# Fitting a minibinder to the helical surface of a MarR domain

How do you hold on to a protein surface where acidic and greasy side chains sit side by side? Glutamates are costly to pull out of water, while methionine, proline and valine favor being covered, and a binder has to accommodate both. That is the problem posed by this site on an HTH MarR-type domain-containing protein from Alcaligenaceae.

The target sequence: MMMFQLYRAWSASNPIFIRLCEGRFNITRREWRILAIANMHPALTGTALAEAAALDTARCSRAVSTLCEKGLLKRTRDTKDSRVVHVSVTELGMQRYEEVMPVVASLNEEIFQDLSAAELSALSSMLDRVTSRAALMLESNVVQERARRNR

Our starting minibinder, 71 residues long: MTKKEVREEIKEMRRFYRLRLKSIKRAIREHKRNAKTNKLYRGAVPISKQHYKNVKAEYKRVIRDLKALLQ

Folding the sequences together gives this model.
Amino acid sequence: MMMFQLYRAWSASNPIFIRLCEGRFNITRREWRILAIANMHPALTGTALAEAAALDTARCSRAVSTLCEKGLLKRTRDTKDSRVVHVSVTELGMQRYEEVMPVVASLNEEIFQDLSAAELSALSSMLDRVTSRAALMLESNVVQERARRNR
Amino acid sequence: MTKKEVREEIKEMRRFYRLRLKSIKRAIREHKRNAKTNKLYRGAVPISKQHYKNVKAEYKRVIRDLKALLQ
């Protein structure tokens, strides 16, 4: 089953990045992903940030709070609607991102080193198509039952 | 955008990109130093150097386009 193969690839590679992030840079893998997205897309809402990070809103909110406590992110209320909160990177967060990003990228290149440039391009395109299809299926309620909270 | 808003945006973009480029230069120095004794950083050095070039080109392009709105 293809979805299990994707999970296995993630599970095999993820510990490498956990050791780098937690052991060397004192942030979690999840915190790194959120910091990276905030550096690439300034002023996202918490909901948009969670979506970009492929996290539920609760997990994303907790990680943003931890990054704020570390001085890497900040929250700012929207000037037109004070119920809307944007997340942006601080100067320290930008410095940390630029310190970590090339090391993460180098390890990522090593993990994929046995694939050609053409294979990487094709794989990227295929993964984008699968992701887009899954998003459409979720939006269309292809499964009408909802996940049960607190189970 | 008004010309006043454009001038403020130029000022903000200069501050943002200058800080970003400074952060990348700092990272390059740290990775070069660490690469002498730690293999983990050897691959990071060329990546961070290319990143600097890309961000510098982006900075120049963004400022040029904003200044064009003042003419």
């Amino acid at each position: 089953m293809m979805m299990f193969q994707l999970y296995r690839a993630w599970s095999a590679s993820n510990p490498i990045f956990i050791r780098l992030c937690e052991g060397r840079f004192n942030i979690t893998r999840r915190e790194w992903r959120i910091l990276a997205i905030a550096n690439m897309h300034p002023a996202l809402t918490g909901t948009a940030l969670a979506e970009a990070a492929a996290l539920d809103t609760a997990r994303c909110s907790r990680a943003v709070s931890t990054l704020c406590e570390k001085g890497l992110l900040k929250r700012t209320r929207d000037t037109k609607d004070s119920r809307v909160v944007h997340v942006s990177v601080t100067e320290l967060g930008m410095q940390r991102y630029e310190e970590v990003m090339p090391v993460v990228a180098s390890l990522n290149e090593e993990i994929f080193q046995d694939l050609s440039a053409a294979e990487l391009s094709a794989l990227s395109s295929m993964l984008d198509r699968v992701t887009s299809r899954a998003a459409l299926m979720l939006e269309s309620n292809v499964v009408q039952e909802r996940a049960r909270r607190n189970r | 955008m008004t010309k006043k808003e454009v001038r403020e945006e130029i000022k903000e973009m200069r501050r943002f990109y200058r800080l970003r480029l400074k952060s990348i230069k700092r990272a390059i120095r740290e990775h070069k130093r660490n690469a002498k004794t730690n293999k983990l950083y050897r691959g990071a050095v060329p990546i961070s150097k290319q990143h600097y070039k890309n961000v510098k080109a982006e900075y120049k392009r963004v400022i040029r386009d904003l200044k064009a709105l003042l003419q």

Every structure here is modelled, and every effect on binding is a computed judgment of that model, never a measurement. A script picks the mutations, and each candidate is built on and compared with the incumbent, the best design so far. Mutated residues always belong to the binder, and the partners they touch belong to the target.

## 1. Position 19

We begin with methionine in place of Leu19, which rests against the target's Glu91 and Met94 from the binder's first helix. With this mutation, predicted binding holds steady. Methionine keeps both partners, so one flexible hydrophobic chain seems to serve as well as another. The starting design remains the incumbent.

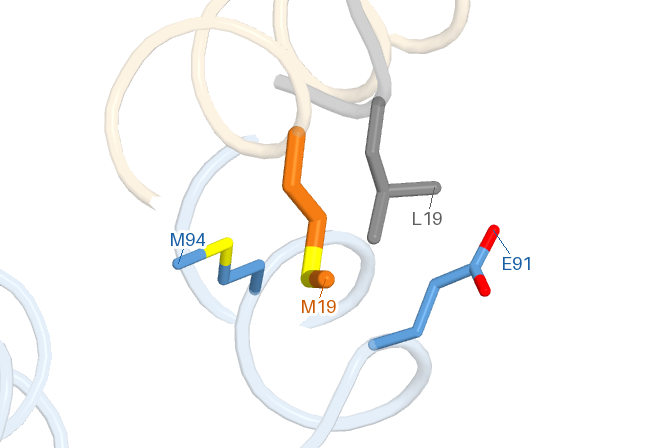
Methionine in place of Leu19 near Glu91 and Met94, with the old side chain gray, the new one orange and target residues blue. In every panel, a dashed line is a polar contact in that particular model; the text goes by what most predictions agree on, which may be fewer bonds.

## 2. Position 43

Next comes arginine in place of Gly43, which only grazes the target's Ser106 from the second helix. This variant is predicted to bind no differently from the incumbent, and is set aside. Arginine forms a salt bridge with Glu110, but giving up water and flexibility may cancel the benefit.

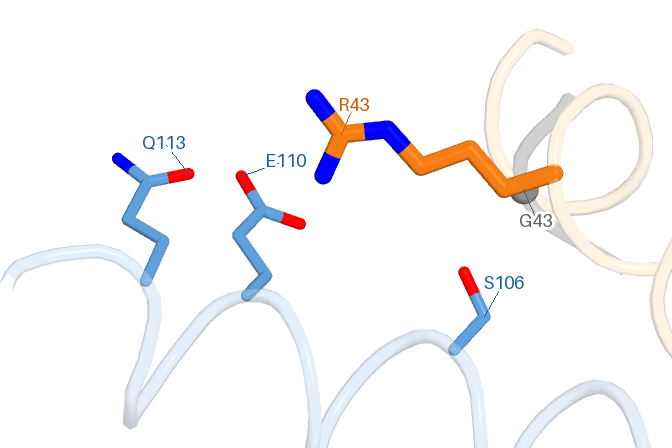
Arginine in place of Gly43, with target Ser106, Glu110 and Gln113.

## 3. Positions 19 and 24

Now we pair methionine in place of Leu19 with valine in place of Ile24. The leucine touches Glu91 and Met94, and the isoleucine lies against Glu98. Predicted affinity comes out at parity. Both replacements keep their partners, suggesting that isoleucine's extra carbon is dispensable. The incumbent stays.

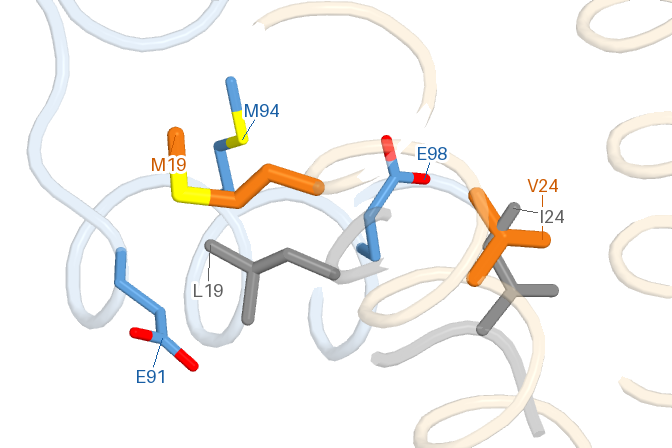
Methionine at 19 and valine at 24, with target Glu91, Met94 and Glu98.

## 4. Position 34

Take glutamine in place of Asn34, a first-helix residue that hardly reaches the target's Arg24. Modelled binding is unchanged, as is the incumbent. The longer amide still only brushes that arginine, so it apparently has little to add.

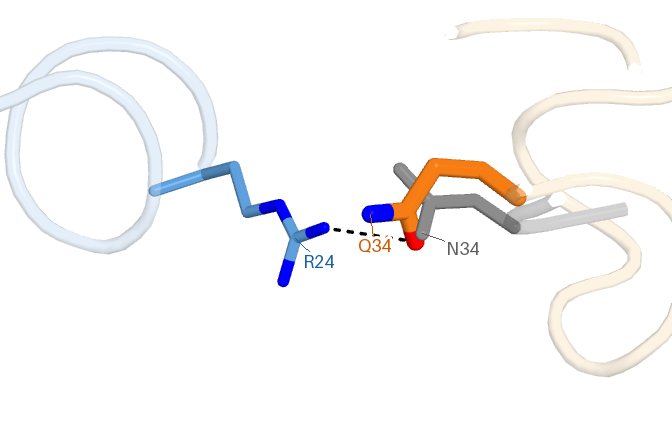
Glutamine in place of Asn34, near target Arg24.

## 5. Positions 19 and 44

Here methionine in place of Leu19, beside Glu91 and Met94, accompanies glutamate in place of Ala44, which sits on Pro102 and Val103. The variant is expected to bind about as well as the incumbent, and is not kept. Both positions retain their partners, glutamate perhaps by using its carbon stem. The binder's Arg20 loses its salt bridge and Leu40 its packing, while Met13 and Phe16 find new contacts that may compensate.

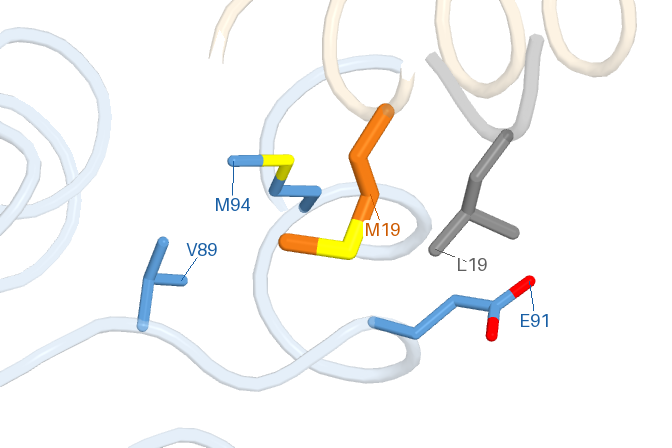
Methionine in place of Leu19, with target Val89, Glu91 and Met94.

## 6. Positions 20 and 30

Consider tyrosine in place of Arg20 and tryptophan in place of Glu30. The arginine lies on Met94 and forms a salt bridge with Glu98, while the glutamate sits near the like-charged Glu99. We see a large loss in predicted affinity, and discard the pair. Tyrosine keeps only Met94, and tryptophan spreads over the target's Arg24, Phe25 and Glu99. The binder's Leu19 loses its contacts, so the added bulk may shift the helix, though neither ring can be blamed alone.

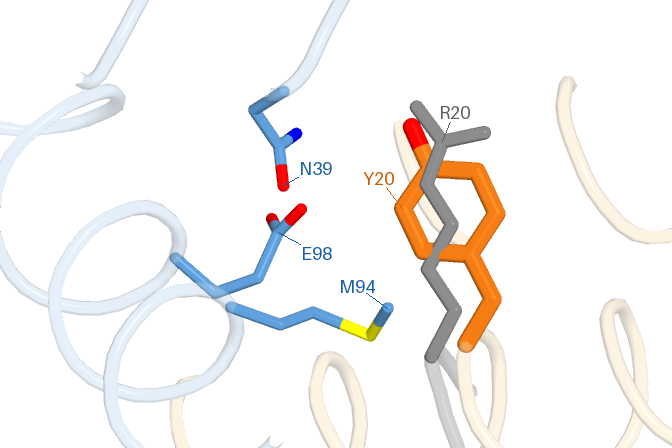
Tyrosine in place of Arg20, with target Asn39, Met94 and Glu98.

## 7. Positions 34 and 47

This candidate has valine in place of Asn34, at the fringe near Arg24, and methionine in place of Ile47, which covers Pro102, Ala105 and Ser106. With these mutations, predicted binding weakens, so the incumbent stands. Valine stays peripheral, and methionine lets go of Ser106. Isoleucine's compact shape may fit better, although valine's poor helix propensity could also matter.

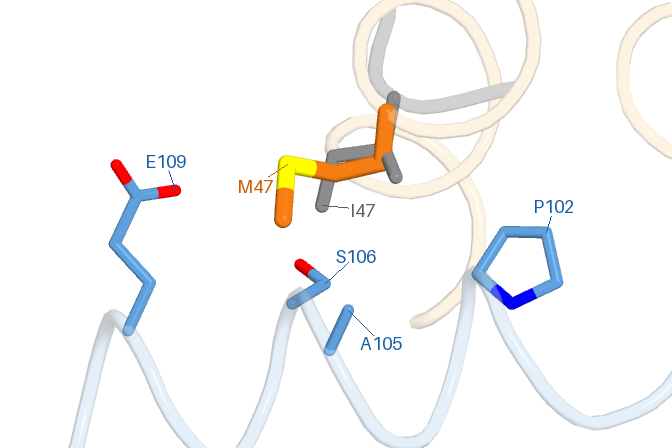
Methionine in place of Ile47, with target Pro102, Ala105, Ser106 and Glu109.

## 8. Positions 30 and 47

Now alanine in place of Glu30, the neighbor of the target's Glu99, joins leucine in place of Ile47, over Pro102, Ala105 and Ser106. This is predicted to be a weaker binder than the incumbent, and is dropped. Alanine removes the charge clash but makes no lasting contact, and leucine trades Pro102 for Glu109. Both replacements of Ile47 thus accompany losses, hinting that its shape matters, though neither is tested alone.

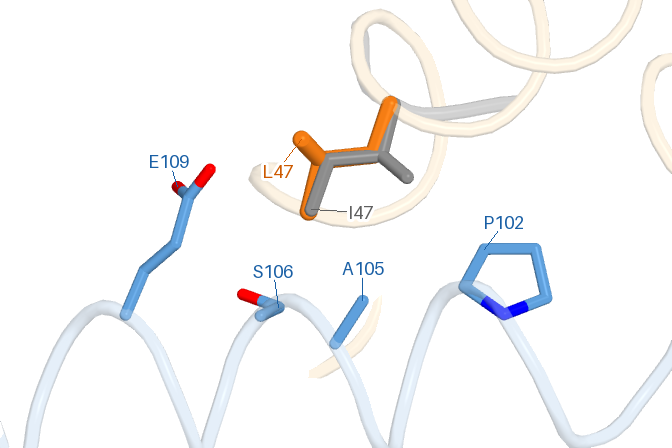
Leucine in place of Ile47, with target Pro102, Ala105, Ser106 and Glu109.

## 9. Positions 16 and 20

Next we have tyrosine in place of Phe16 and leucine in place of Arg20. Both old residues lean on Met94, and the arginine also pairs with Glu98. Predicted affinity is level, leaving the incumbent in place. Both new residues keep Met94, and leucine lies against Glu98. Losing this salt bridge is therefore tolerable here, and is unlikely by itself to explain candidate 6.

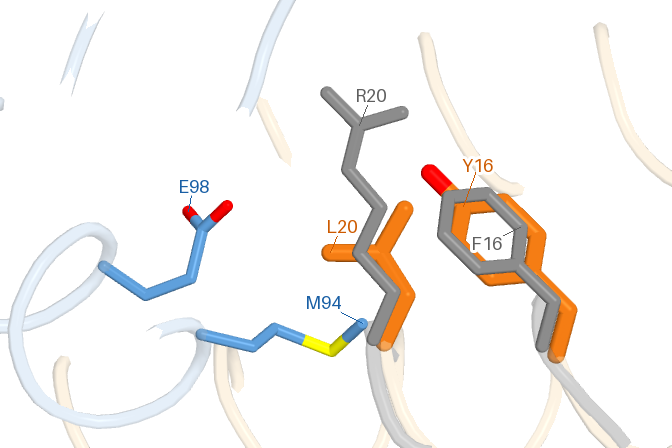
Tyrosine at 16 and leucine at 20, with target Met94 and Glu98.

## 10. Positions 31 and 41

Consider leucine in place of His31 and aspartate in place of Tyr41. The histidine touches Glu99 and Pro102 and hydrogen-bonds to the Glu99 backbone. The tyrosine touches the target's Arg24 and Val103 and hydrogen-bonds to that arginine. With this pair, predicted binding improves, and we have a new incumbent.

Leucine rests on Pro102, a nonpolar match, and aspartate forms a salt bridge with Arg24. Nearby, the binder's Lys39 pairs with Glu110, the Leu40 backbone hydrogen-bonds to Ser106, and Glu30 no longer sits close to Glu99. The second helix seems better seated, but we cannot divide the credit between the mutations.

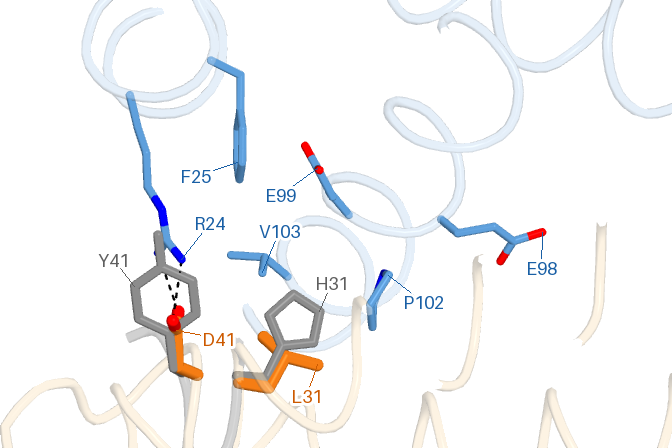
Leucine at 31 and aspartate at 41, with target Arg24, Phe25, Glu99, Pro102 and Val103.

## 11. Positions 38 and 40

Now come isoleucine in place of Asn38, a loop residue skimming the target's Arg24, and glutamine in place of Leu40, which covers Val103 and Leu107 and bonds through its backbone to Ser106. The variant is expected to bind more weakly than the incumbent, and is not retained. Isoleucine remains marginal, and glutamine keeps only Leu107. A polar amide may suit this greasy patch poorly, though the loop mutation could contribute.

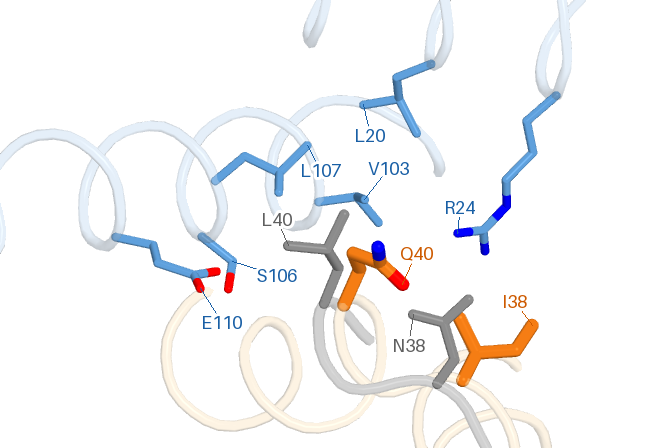
Isoleucine at 38 and glutamine at 40, with target Arg24, Val103, Ser106 and Leu107.

## 12. Positions 40 and 44

Here we have alanine in place of Leu40, which meets Val103, Ser106 and Leu107, and glycine in place of Ala44, which sits on Pro102 and Val103. Predicted affinity is at parity, so the incumbent stays. Glycine makes scarcely any contact, but alanine preserves Leu107 and the backbone bond to Ser106. Close approach of the backbone may matter more here than side-chain bulk.

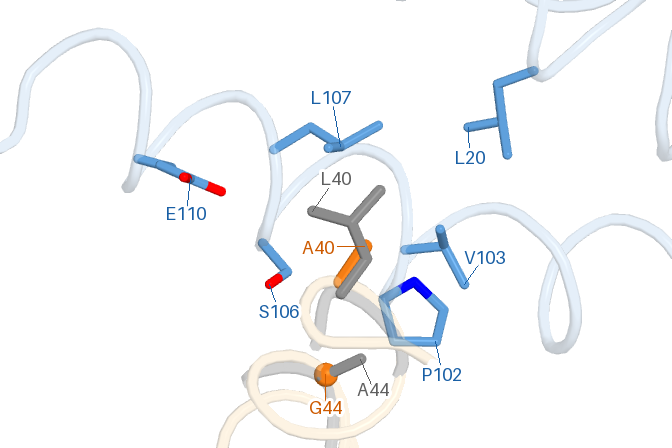
Alanine at 40 and glycine at 44, with target Pro102, Val103, Ser106 and Leu107.

## 13. Position 51

Take arginine in place of His51, a second-helix residue that hydrogen-bonds to Glu98 and touches Met101. With arginine, modelled binding improves, and this becomes the incumbent. The new side chain keeps Met101, lies along Glu98 and forms a salt bridge with it. A long carbon stem with a positive tip plausibly suits this mixed spot. The binder's Arg20 also gains a hydrogen bond to the target's Asn39.

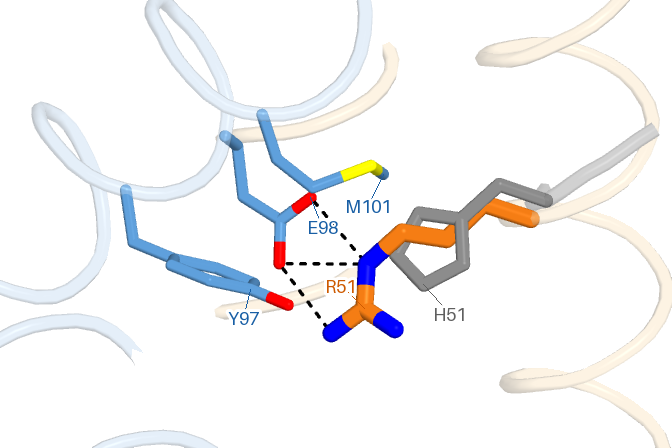
Arginine in place of His51, with target Tyr97, Glu98 and Met101.

## 14. Position 51

Now try glutamine in place of Arg51, which touches Met101 and pairs with Glu98. This variant is a weaker predicted binder than the incumbent, so arginine stays. Glutamine keeps Met101 but offers Glu98 a hydrogen bond without a salt bridge, much as histidine does. Together, the three residues suggest that positive charge with sufficient reach is what counts.

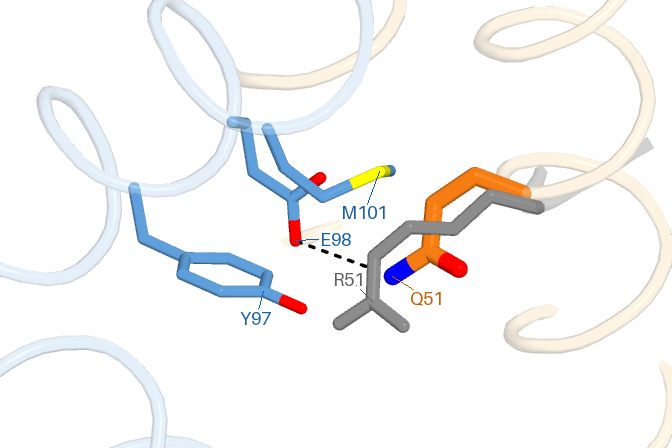
Glutamine in place of Arg51, with target Tyr97, Glu98 and Met101.

## 15. Positions 40 and 44

This candidate carries isoleucine in place of Leu40, beside Val103, Ser106 and Leu107, and valine in place of Ala44, over Pro102 and Val103. Predicted affinity falls sharply, and the pair is rejected. Valine keeps its partners, but isoleucine loses Leu107 and the backbone bond, and the binder's Arg20 loses its polar contacts. Since position 44 tolerates glutamate in an earlier design, size alone is an unlikely cause. Branching next to the backbone, at either position, may push the helix out of place.

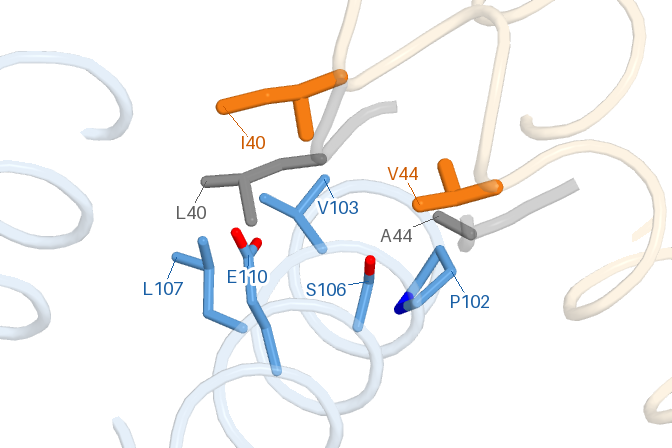
Isoleucine at 40 and valine at 44, with target Pro102, Val103, Ser106 and Leu107.

## 16. Positions 24 and 39

Next are asparagine in place of Ile24, which lies against Glu98, and arginine in place of Lys39, which pairs with Glu110. With both, computed binding weakens, and we keep the incumbent. Arginine preserves the salt bridge and asparagine adds a hydrogen bond to Glu98, so the contacts do not explain the loss.

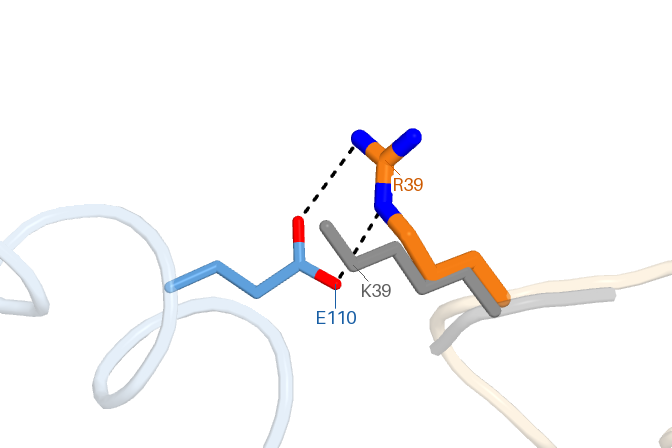
Arginine in place of Lys39, with target Glu110.

## 17. Position 23

Consider arginine in place of Ser23, which sits against Gln95 and Glu98. The variant is predicted to bind less well than the incumbent, and is set aside. Arginine pairs with Glu91 and touches Met94 and Gln95, but leaves Glu98, while the binder's Phe16, Leu19 and Arg20 each lose a contact. The new salt bridge seems to come at the expense of the first helix's fit.

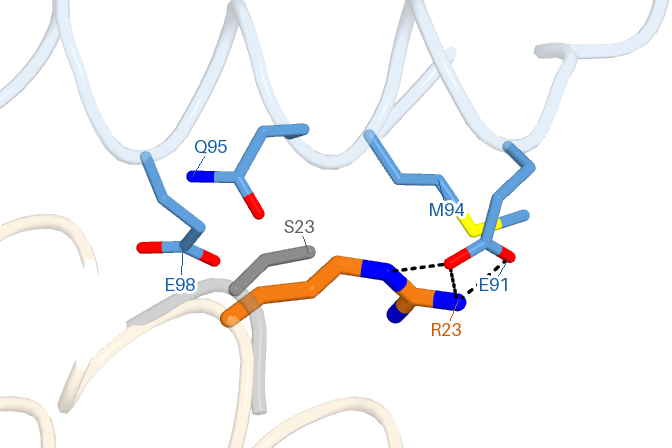
Arginine in place of Ser23, with target Glu91, Met94, Gln95 and Glu98.

## 18. Position 48

Now we put phenylalanine in place of Ser48, which rests on Pro102. The loss in predicted affinity is large, and the incumbent stands. The variant cannot be placed on the target with confidence, so we have no reliable contacts to read. There may simply be no room for a ring.

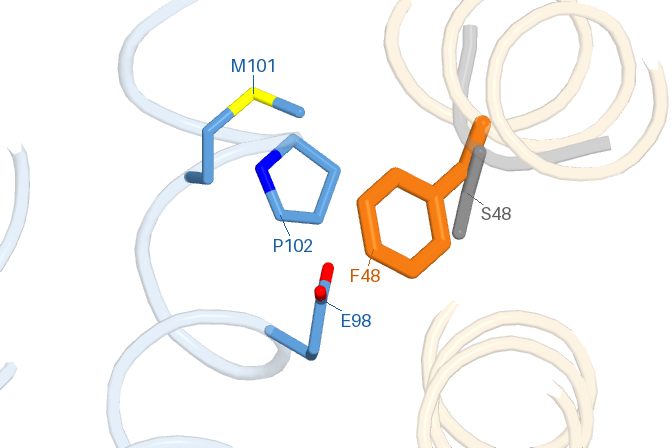
Phenylalanine in place of Ser48, with target Glu98, Met101 and Pro102.

## 19. Position 31

Here is tyrosine in place of Leu31, another neighbor of Pro102. With tyrosine, predicted binding weakens greatly, and leucine stays. The ring touches Glu99, Pro102 and Val103, and tyrosine hydrogen-bonds to the backbone of Glu98 and Glu99. These added contacts do not explain the loss, though burying a bulky, polar-tipped ring may cost more than it returns.

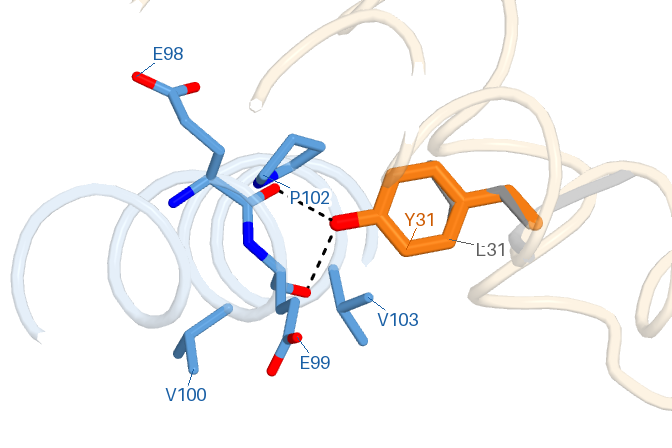
Tyrosine in place of Leu31, with target Glu98, Glu99, Pro102 and Val103.

## What this target asks of a binder

The best design is candidate 13, with leucine in place of His31, aspartate in place of Tyr41 and arginine in place of His51. It is predicted to bind far better than the start, with a confidently modelled interface.

Its sequence: MTKKEVREEIKEMRRFYRLRLKSIKRAIRELKRNAKTNKLDRGAVPISKQRYKNVKAEYKRVIRDLKALLQ

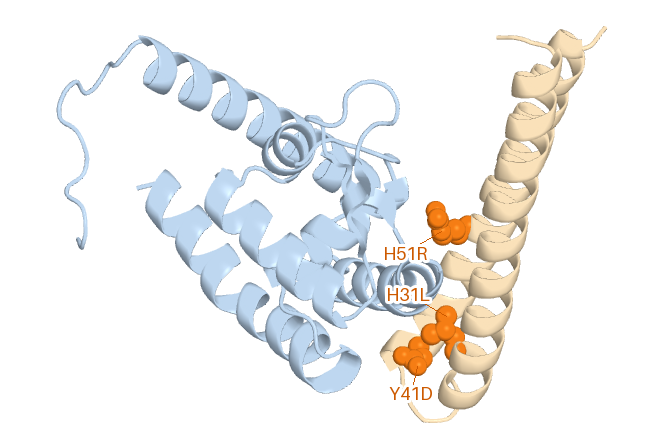
The final complex, with the target pale blue, the binder pale orange and the side chains that differ from the start as orange spheres.

The predictions favor a compact cover over the target's Pro102, supplied by the binder's Leu31, Ala44, Ile47 and Ser48, with matched charges around it. The clearest case is arginine at binder position 51, facing Glu98. Aspartate at 41 meets the target's Arg24, though its benefit is seen only together with Leu31, and lysine at 39 meets Glu110. Position 40 appears to suit leucine or alanine, both of which keep the backbone bond to Ser106. Along the first helix, positions 16, 19 and 24 accept conservative swaps, 20 accepts leucine, and 23 does better with serine than arginine.

The predictions disfavor phenylalanine at 48 and tyrosine at 31. Less certainly, because the mutations come in pairs, they disfavor replacing Ile47, adding rings at 20 and 30, and placing side chains that branch near the backbone at 40 and 44. On this surface, a new salt bridge or hydrogen bond seems worth having only when the helices still sit comfortably around it.